# Shaping a nanobody against a Halomonas YbaY family lipoprotein

The starting design is a 119-residue nanobody (VHH): QVQLQESGGGLVQAGGSLRLSCAASGSISSIYSMGWYRQAPGKLRELVAAIYSDGSIKYADSVKGRFTISRDNAKNTVYLQMNSLKAEDTAVYYCNALVVDDESSTAYWGQGTQVTVSS

Its target is a YbaY family lipoprotein from Halomonas: MSYPQAFVINAVKRSRLALVTLGLVALTGCAGAPQFTELDAQVEPPAGLEPSDDAELRVRLSDDSGTLAETQATPHDSGPWPVTLRFDRRTFESARSPQLSAELRQQGNLTHITPEPVIVPGPDAGPFSLPLAPRP

Modelled complex:
Amino acid sequence: MSYPQAFVINAVKRSRLALVTLGLVALTGCAGAPQFTELDAQVEPPAGLEPSDDAELRVRLSDDSGTLAETQATPHDSGPWPVTLRFDRRTFESARSPQLSAELRQQGNLTHITPEPVIVPGPDAGPFSLPLAPRP
Amino acid sequence: QVQLQESGGGLVQAGGSLRLSCAASGSISSIYSMGWYRQAPGKLRELVAAIYSDGSIKYADSVKGRFTISRDNAKNTVYLQMNSLKAEDTAVYYCNALVVDDESSTAYWGQGTQVTVSS
């Protein structure tokens, strides 16, 4: 009992379906392996600021279209606060005017912001200073 | 979302003047600051002038005495009067707005308007 043509046809059909499936995955979501890079920043609060116990510091890399990367930390002292933003380097390749900013949330409220965006010239730039000023 | 529309750029001879306008539209109630940045080829985007919600104003040192920022709050529009223009002022000028609400601060940018100062 042998069905050599049916077996060969089935094997070829499975290989062709697999190739088509791989092709569709490549077309729909193919990206190279991530190449992570880091931006180092130092967040500089106003003198005498004592963060609340629930304080949350948020540092964002953003461009004209929105947030590119973000990290959060819990500050425990009066600063300055070192922060490292880790992201896929290729995010920077398409960014238009990448910039850093920091925000401090305390007791459920946004209390401090970076008053001017800090321009990031490239993925290897830094370290940066991110001033905080009281929210208006 | 906030949209910013710049106008007023162009070609001008050194020593001449231009006035840029930037109108903000959309969700504009929480604008903290508006202003102008510029970017020349091969250089970083840099602050030129900003006006804040409390009325305070900041200028880059390179433009003090030559440029004047002003605001019409009824129109949500800022202006940059550029006098005594120099070749070094050649750049794309971008309007910027910083919007602050209870959740976050967000910078918005216009598409840019070219200013070219010929000698």

Residues are numbered sequentially along each chain, without an antibody numbering scheme. All structures here are computed, and each reported effect comes from rating a predicted interface, with nothing measured.

The binder's CDR3 lies against the target's strands, making backbone hydrogen bonds with target residues including R60, E103 and R105. Binder Y32, L98 and V100 cover a nonpolar patch formed by target I113, P115 and P136. Salt bridges join binder D102 to target R135, binder K58 to target E116, and the binder's framework residue R45 to target D64.

Each variant is built from and compared with the reference, the best design so far.

## Variant 1

What happens to binding if we go with K58R+L98Y+D101T?

Prediction: It gets much weaker. In the reference, binder K58 pairs with target E116, binder L98 rests on target P115, and binder D101 is peripheral. The variant cannot be placed reliably, so its contacts offer no explanation.

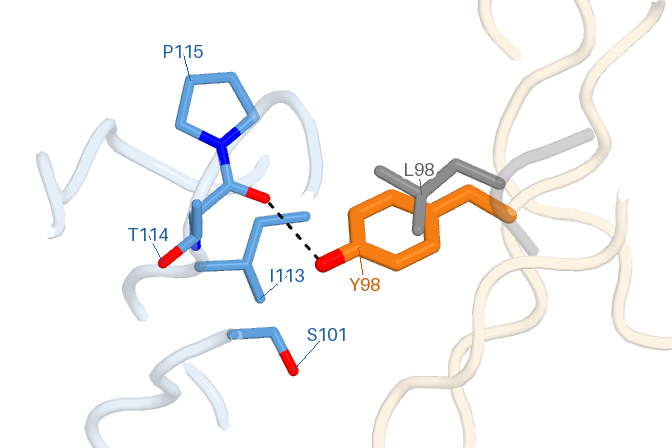
L98Y is shown near target I113, T114 and P115, with the old side chain gray, the new one orange and target residues blue. Here and below, any dashes link polar atoms that lie close in one sampled model; the text counts only contacts that most of the models share.

## Variant 2

Does Y32F+N96W+S105W weaken or strengthen binding?

Prediction: It weakens binding. Binder F32 keeps the tyrosine's packing, and both tryptophans reach target P117. However, binder position 105 loses its hydrogen bonds to target R60 and E103, and the salt bridge to target D64 disappears. The added aromatic packing apparently fails to repay these polar losses.

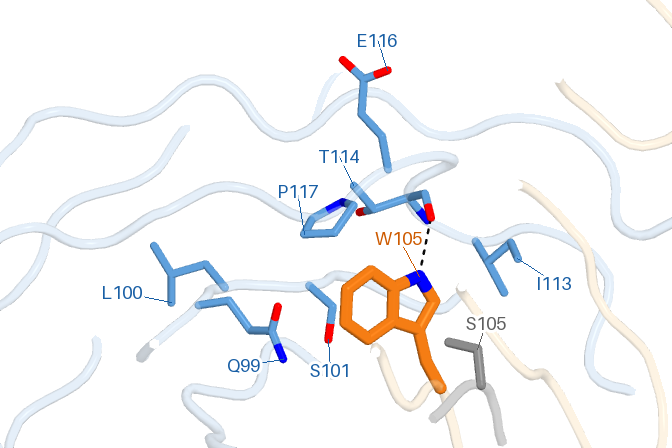
S105W is shown with target Q99, S101, I113, T114 and P117.

## Variant 3

True or false: S104G+S105T+A107Q strengthens binding?

Prediction: True, binding improves, and this becomes the reference. Binder Q107 hydrogen-bonds to target Q99 and lies against target P117, where alanine made no lasting contact. Binder T105 preserves serine's bonds, while G104 stays peripheral. Binder W109 gains a hydrogen bond to target D64, though those to target S97 and E116 are lost. Glutamine's longer reach plausibly helps, but no substitution is tested alone.

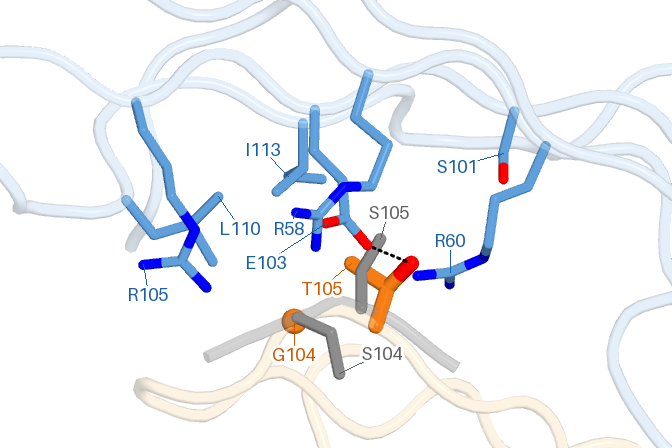
S105T and S104G are shown with target R60, E103, R105 and I113.

## Variant 4

Does K58R+L98Y+D101T compromise binding in this new reference?

Prediction: Yes, severely. Before the change, binder K58 forms a salt bridge with target E116, while binder L98 and D101 only graze the target. Again no dependable complex emerges, so the revised CDR3 does not rescue this combination.

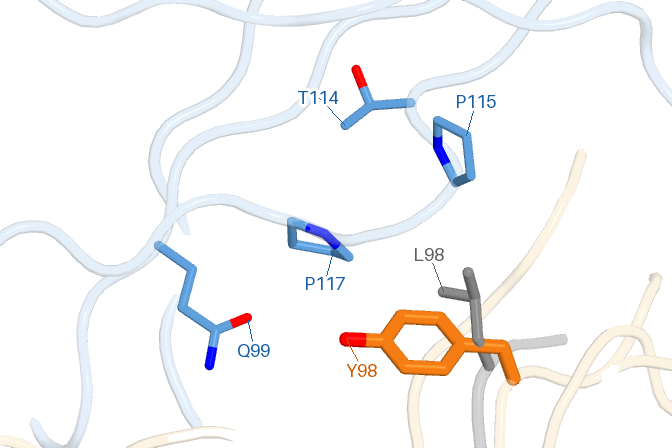
L98Y is overlaid on the reference pose near target T114, P115 and P117.

## Variant 5

Where does K58W+L98F+G104D+Q107E belong: stronger binder, weaker binder or no change?

Prediction: Much weaker binder. Tryptophan removes the positive charge facing target E116, and glutamate replaces the amide bonded to target Q99. Both could hurt, as could extra acid in an already acidic CDR3, but the variant's placement is too uncertain to tell.

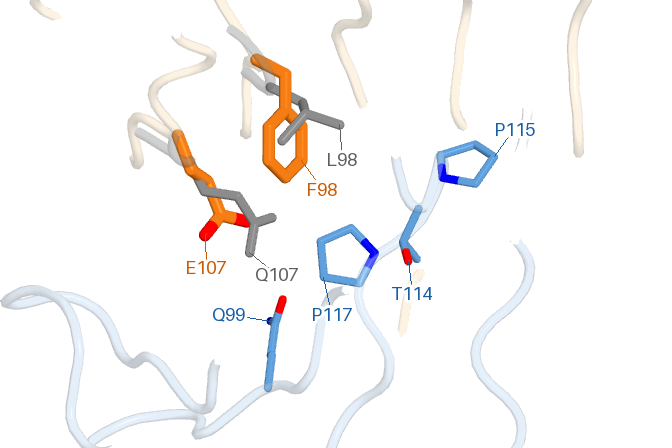
L98F and Q107E are overlaid on the reference pose near target Q99, P115 and P117.

## Variant 6

What does Y32I+V100Q+T105Y do to binding?

Prediction: Binding gets far weaker. All three original residues lean on target I113, and the variant finds no convincing fit. Removing a ring, adding polarity and adding bulk around one nonpolar residue may disrupt that shared packing.

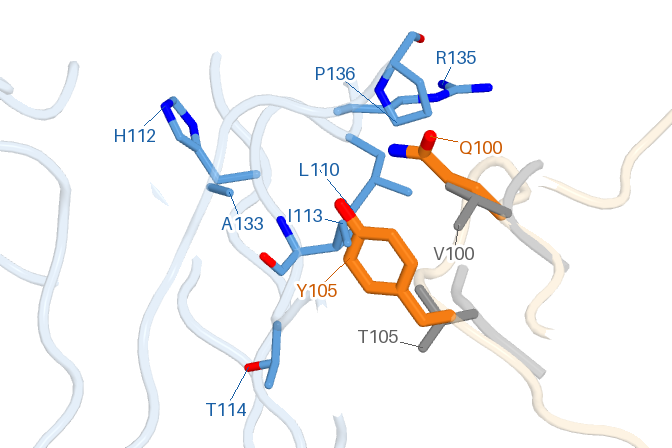
T105Y and V100Q are overlaid on the reference pose near target I113, R135 and P136.

## Variant 7

Does Y32G+D101Y+D102E weaken or strengthen binding?

Prediction: It weakens binding greatly. Glycine has no side chain to cover target I113, P115 and P136. Binder E102 keeps aspartate's charge, but its length may suit the salt bridge to target R135 less well. Without a reliable structure, both explanations remain tentative.

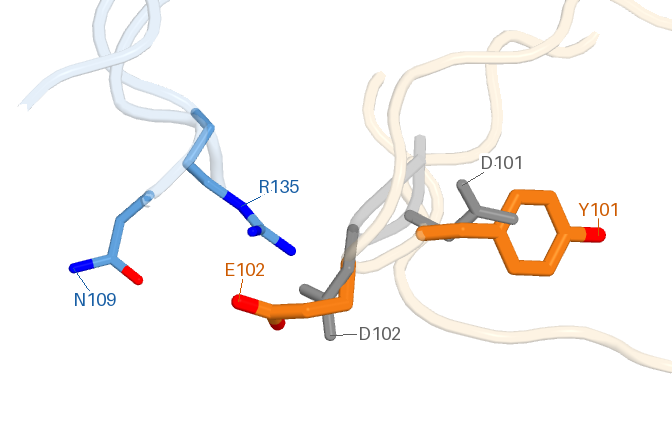
D102E and D101Y are shown with target N109 and R135.

## Variant 8

True or false: Y32S+D102N+E103Q+T105I strengthens binding?

Prediction: False; binding gets much weaker. Binder S32 still reaches target P136 but leaves I113 and P115. Neutral binder N102 keeps its backbone bond while losing the salt bridge to target R135. Binder I105 has no hydroxyl to offer target E103 and also loses the backbone bond to target R60. These losses probably add up.

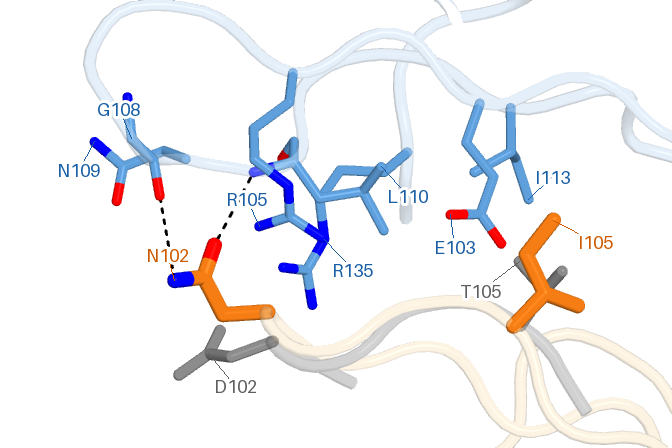
T105I and D102N are shown with target E103, R105, I113 and R135.

## Variant 9

Does Y32I+K58N+D101Y compromise binding?

Prediction: Yes, badly. Binder I32 misses target P115, and binder N58 offers target E116 a hydrogen bond in place of a salt bridge. Binder Y101 remains as peripheral as aspartate. Losing the ring at 32 and the charge at 58 is a plausible cause.

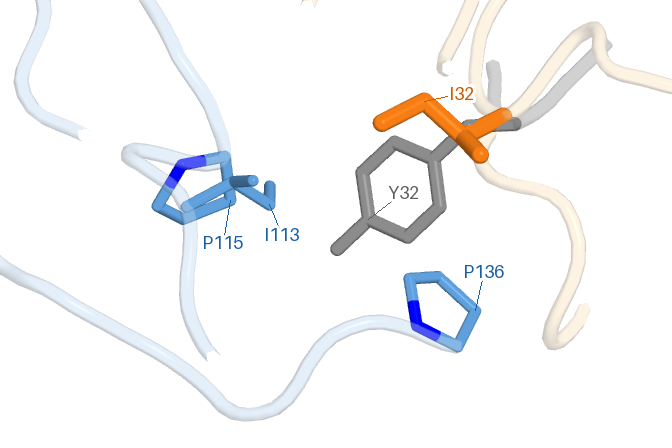
Y32I is shown with target I113, P115 and P136.

## Variant 10

Which bin fits D102E+E103Q+G104P: stronger binder, weaker binder or no change?

Prediction: Weaker binder. Binder positions 102 and 103 release target R105, and the salt bridge to target R135 goes too. The nanobody sits differently, with its P104 against target R58, E70 and Q72. Proline's restricted backbone may contribute to the shift.

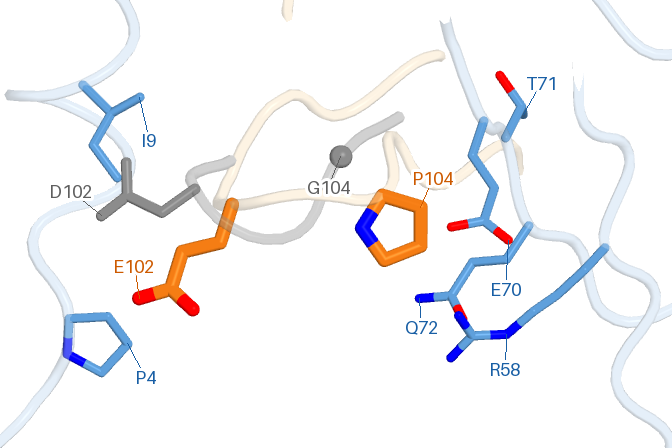
G104P and D102E are shown near target R58, E70 and Q72, with the old binder overlaid on the new pose.

## Variant 11

What happens to binding with K58T+G104S+Q107F?

Prediction: It drops sharply. Binder T58 loses target E116, while binder F107 spreads over target Q99 and P115 through P117 but cannot make glutamine's hydrogen bond. Binder S104 stays marginal. The added packing seems a poor trade for the polar pairings.

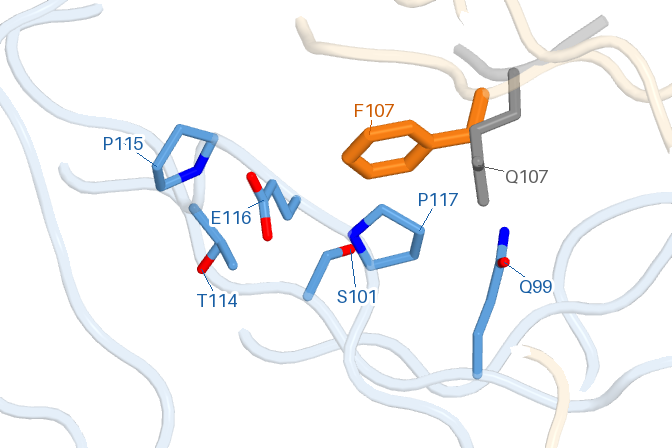
Q107F is shown with target Q99, P115, E116 and P117.

## Variant 12

Does Y52S+D101Y+T105Y weaken or strengthen binding?

Prediction: It weakens binding greatly. Binder Y52 and D101 only skim the surface in the reference, whereas binder T105 bonds to target R60 and E103. A tyrosine might crowd that close approach, though there is no trustworthy pose to confirm it.

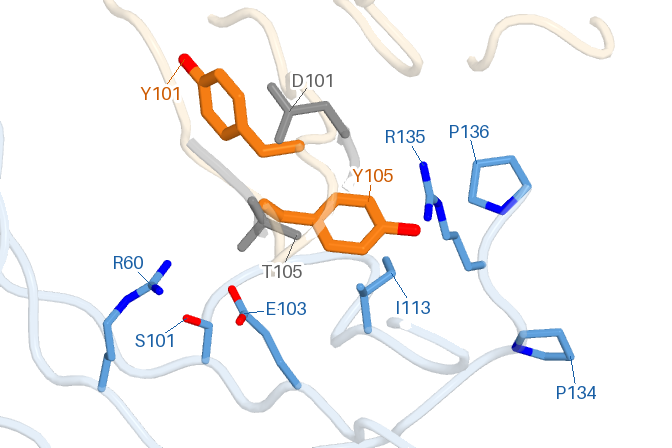
T105Y and D101Y are overlaid on the reference pose near target R60, E103, I113 and R135.

## Variant 13

True or false: Y32K+Y52E+D102S+G104D strengthens binding?

Prediction: False; binding gets far weaker. The ring covering the target's nonpolar patch and the acid paired with target R135 both go. The new acids would also lie near target E116 and E103, where repulsion is conceivable, but the variant has no well-defined placement.

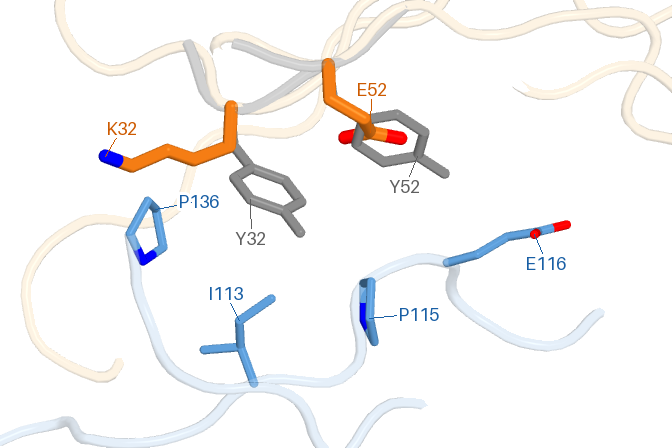
Y32K and Y52E are overlaid on the reference pose near target I113, P115, E116 and P136.

## Variant 14

Does K58R+L98Y+T106D compromise binding?

Prediction: No, it strengthens binding and becomes the reference. Binder R58 keeps the salt bridge to target E116 and adds packing. Where leucine hardly reached, binder Y98 hydrogen-bonds to the backbone of target T114 and rests on P115 and P117. Binder D106 brushes target R60, perhaps with some charge attraction, and binder T105 gains a hydrogen bond to that arginine. K58R+L98Y fares poorly alongside D101T in variant 4, so the accompanying substitution matters.

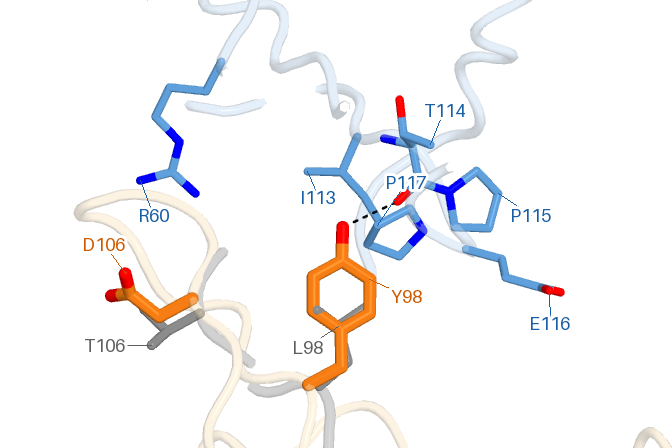
L98Y and T106D are shown with target R60, T114, P115 and P117.

## Variant 15

Is Y32R+Y98F+D101E+D106G a stronger binder, a weaker binder or no different?

Prediction: A much weaker binder. Phenylalanine lacks the hydroxyl that can bond to target T114, arginine brings charge to the nonpolar patch, and glycine removes the acid near target R60. With no credible complex, the cause stays unresolved.

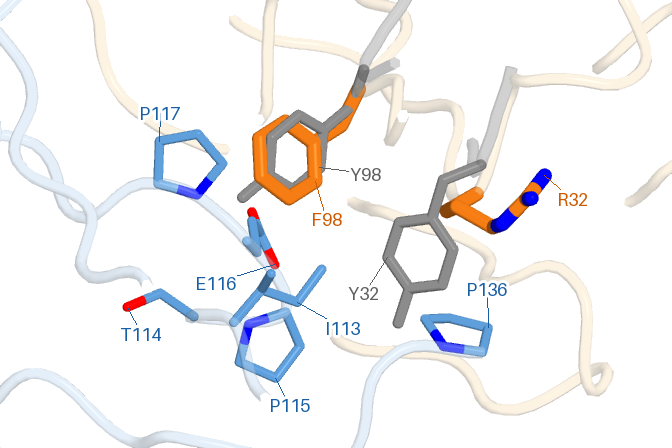
Y98F and Y32R are shown with target I113, T114, P115 and P136.

## Variant 16

What happens to binding if we go with Y52F+I57L+Y98K+D101T?

Prediction: It improves, and all four substitutions enter the reference. Binder F52 now presses against target E116, and binder Y32 gains a hydrogen bond to the backbone of target P115. Binder K98 retains only target P117, binder V100 leaves target I113 and P136, and binder L57 and T101 make little or no contact. These mixed changes do not clearly explain the gain.

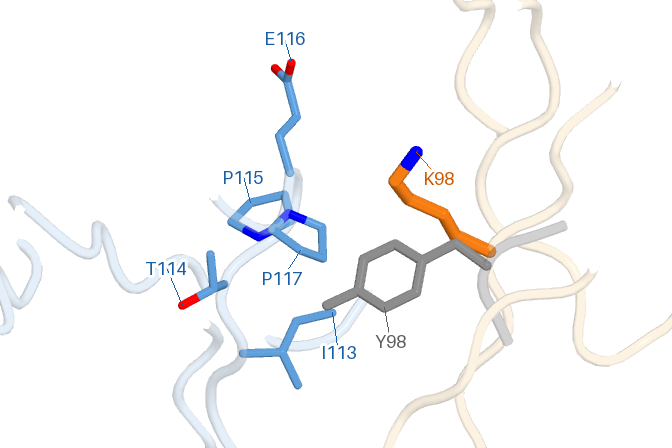
Y98K is shown with target T114, P115, E116 and P117.

## Variant 17

Does V100A+G104H+Q107V weaken or strengthen binding?

Prediction: It weakens binding sharply. Alanine shortens the side chain resting on target R135, valine cannot replace glutamine's bond to target Q99, and histidine adds bulk where glycine allowed flexibility. Any could matter, since the variant's position cannot be established.

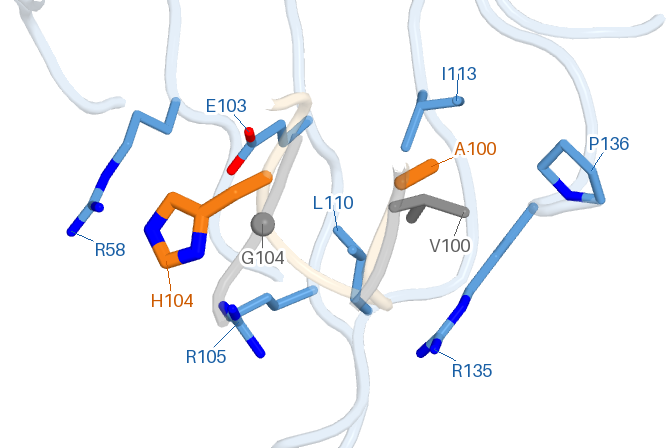
G104H and V100A are overlaid on the reference pose near target E103, R105, L110 and R135.

## Variant 18

True or false: F52Y+R58K+K98Y+Q107R strengthens binding?

Prediction: False; binding gets much weaker. Binder Y52 eases off target E116, and binder Y32 loses its bond to target P115. Yet binder K58 keeps the salt bridge, binder Y98 regains target T114, and binder R107 still bonds to target Q99. The contacts do not account for so large a drop.

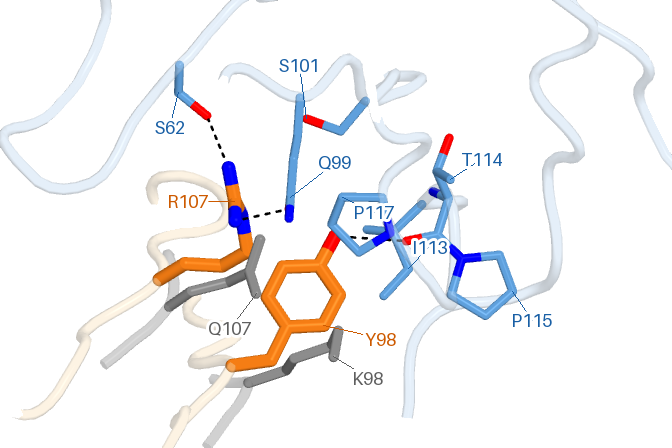
K98Y and Q107R are shown with target Q99, T114, P115 and P117.

## What does this target want from a binder?

The best design overall is variant 16, predicted to bind far better than the start: QVQLQESGGGLVQAGGSLRLSCAASGSISSIYSMGWYRQAPGKLRELVAAIFSDGSLRYADSVKGRFTISRDNAKNTVYLQMNSLKAEDTAVYYCNAKVVTDEGTDQYWGQGTQVTVSS

It carries Y52F+I57L+K58R+L98K+D101T+S104G+S105T+T106D+A107Q.

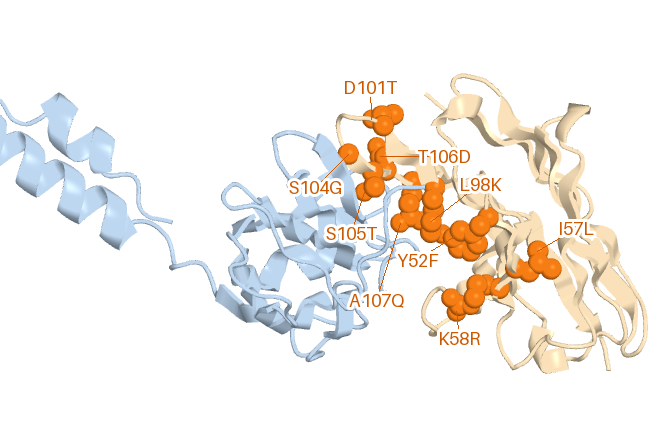
The final complex is shown with the target pale blue, the binder pale orange and side chains that differ from the start as orange spheres.

Because the substitutions come in groups, preferences at single positions are inferences. The predictions favor a CDR3 that keeps its backbone bonds to target R60, E103 and R105. That goes with a small hydroxyl-bearing residue at binder position 105 and an aspartate at 102, paired with target R135.

They also favor tyrosine at binder position 32 over target I113, P115 and P136, a positive side chain at binder 58 facing target E116, and glutamine at binder 107 reaching target Q99. Binder F52 and V100 add nonpolar packing, while the untested framework residues L44, R45 and W109 extend the interface to target P121 and D64.

Binder position 98 depends on context. Tyrosine and lysine each appear in an improved design, but every variant combining binder Y98 with T101 is predicted to bind much more weakly. The predictions favor avoiding that pairing, along with replacing binder Y32, putting a bulky residue at 105, or trading the salt bridges and CDR3 hydrogen bonds for extra aromatic packing.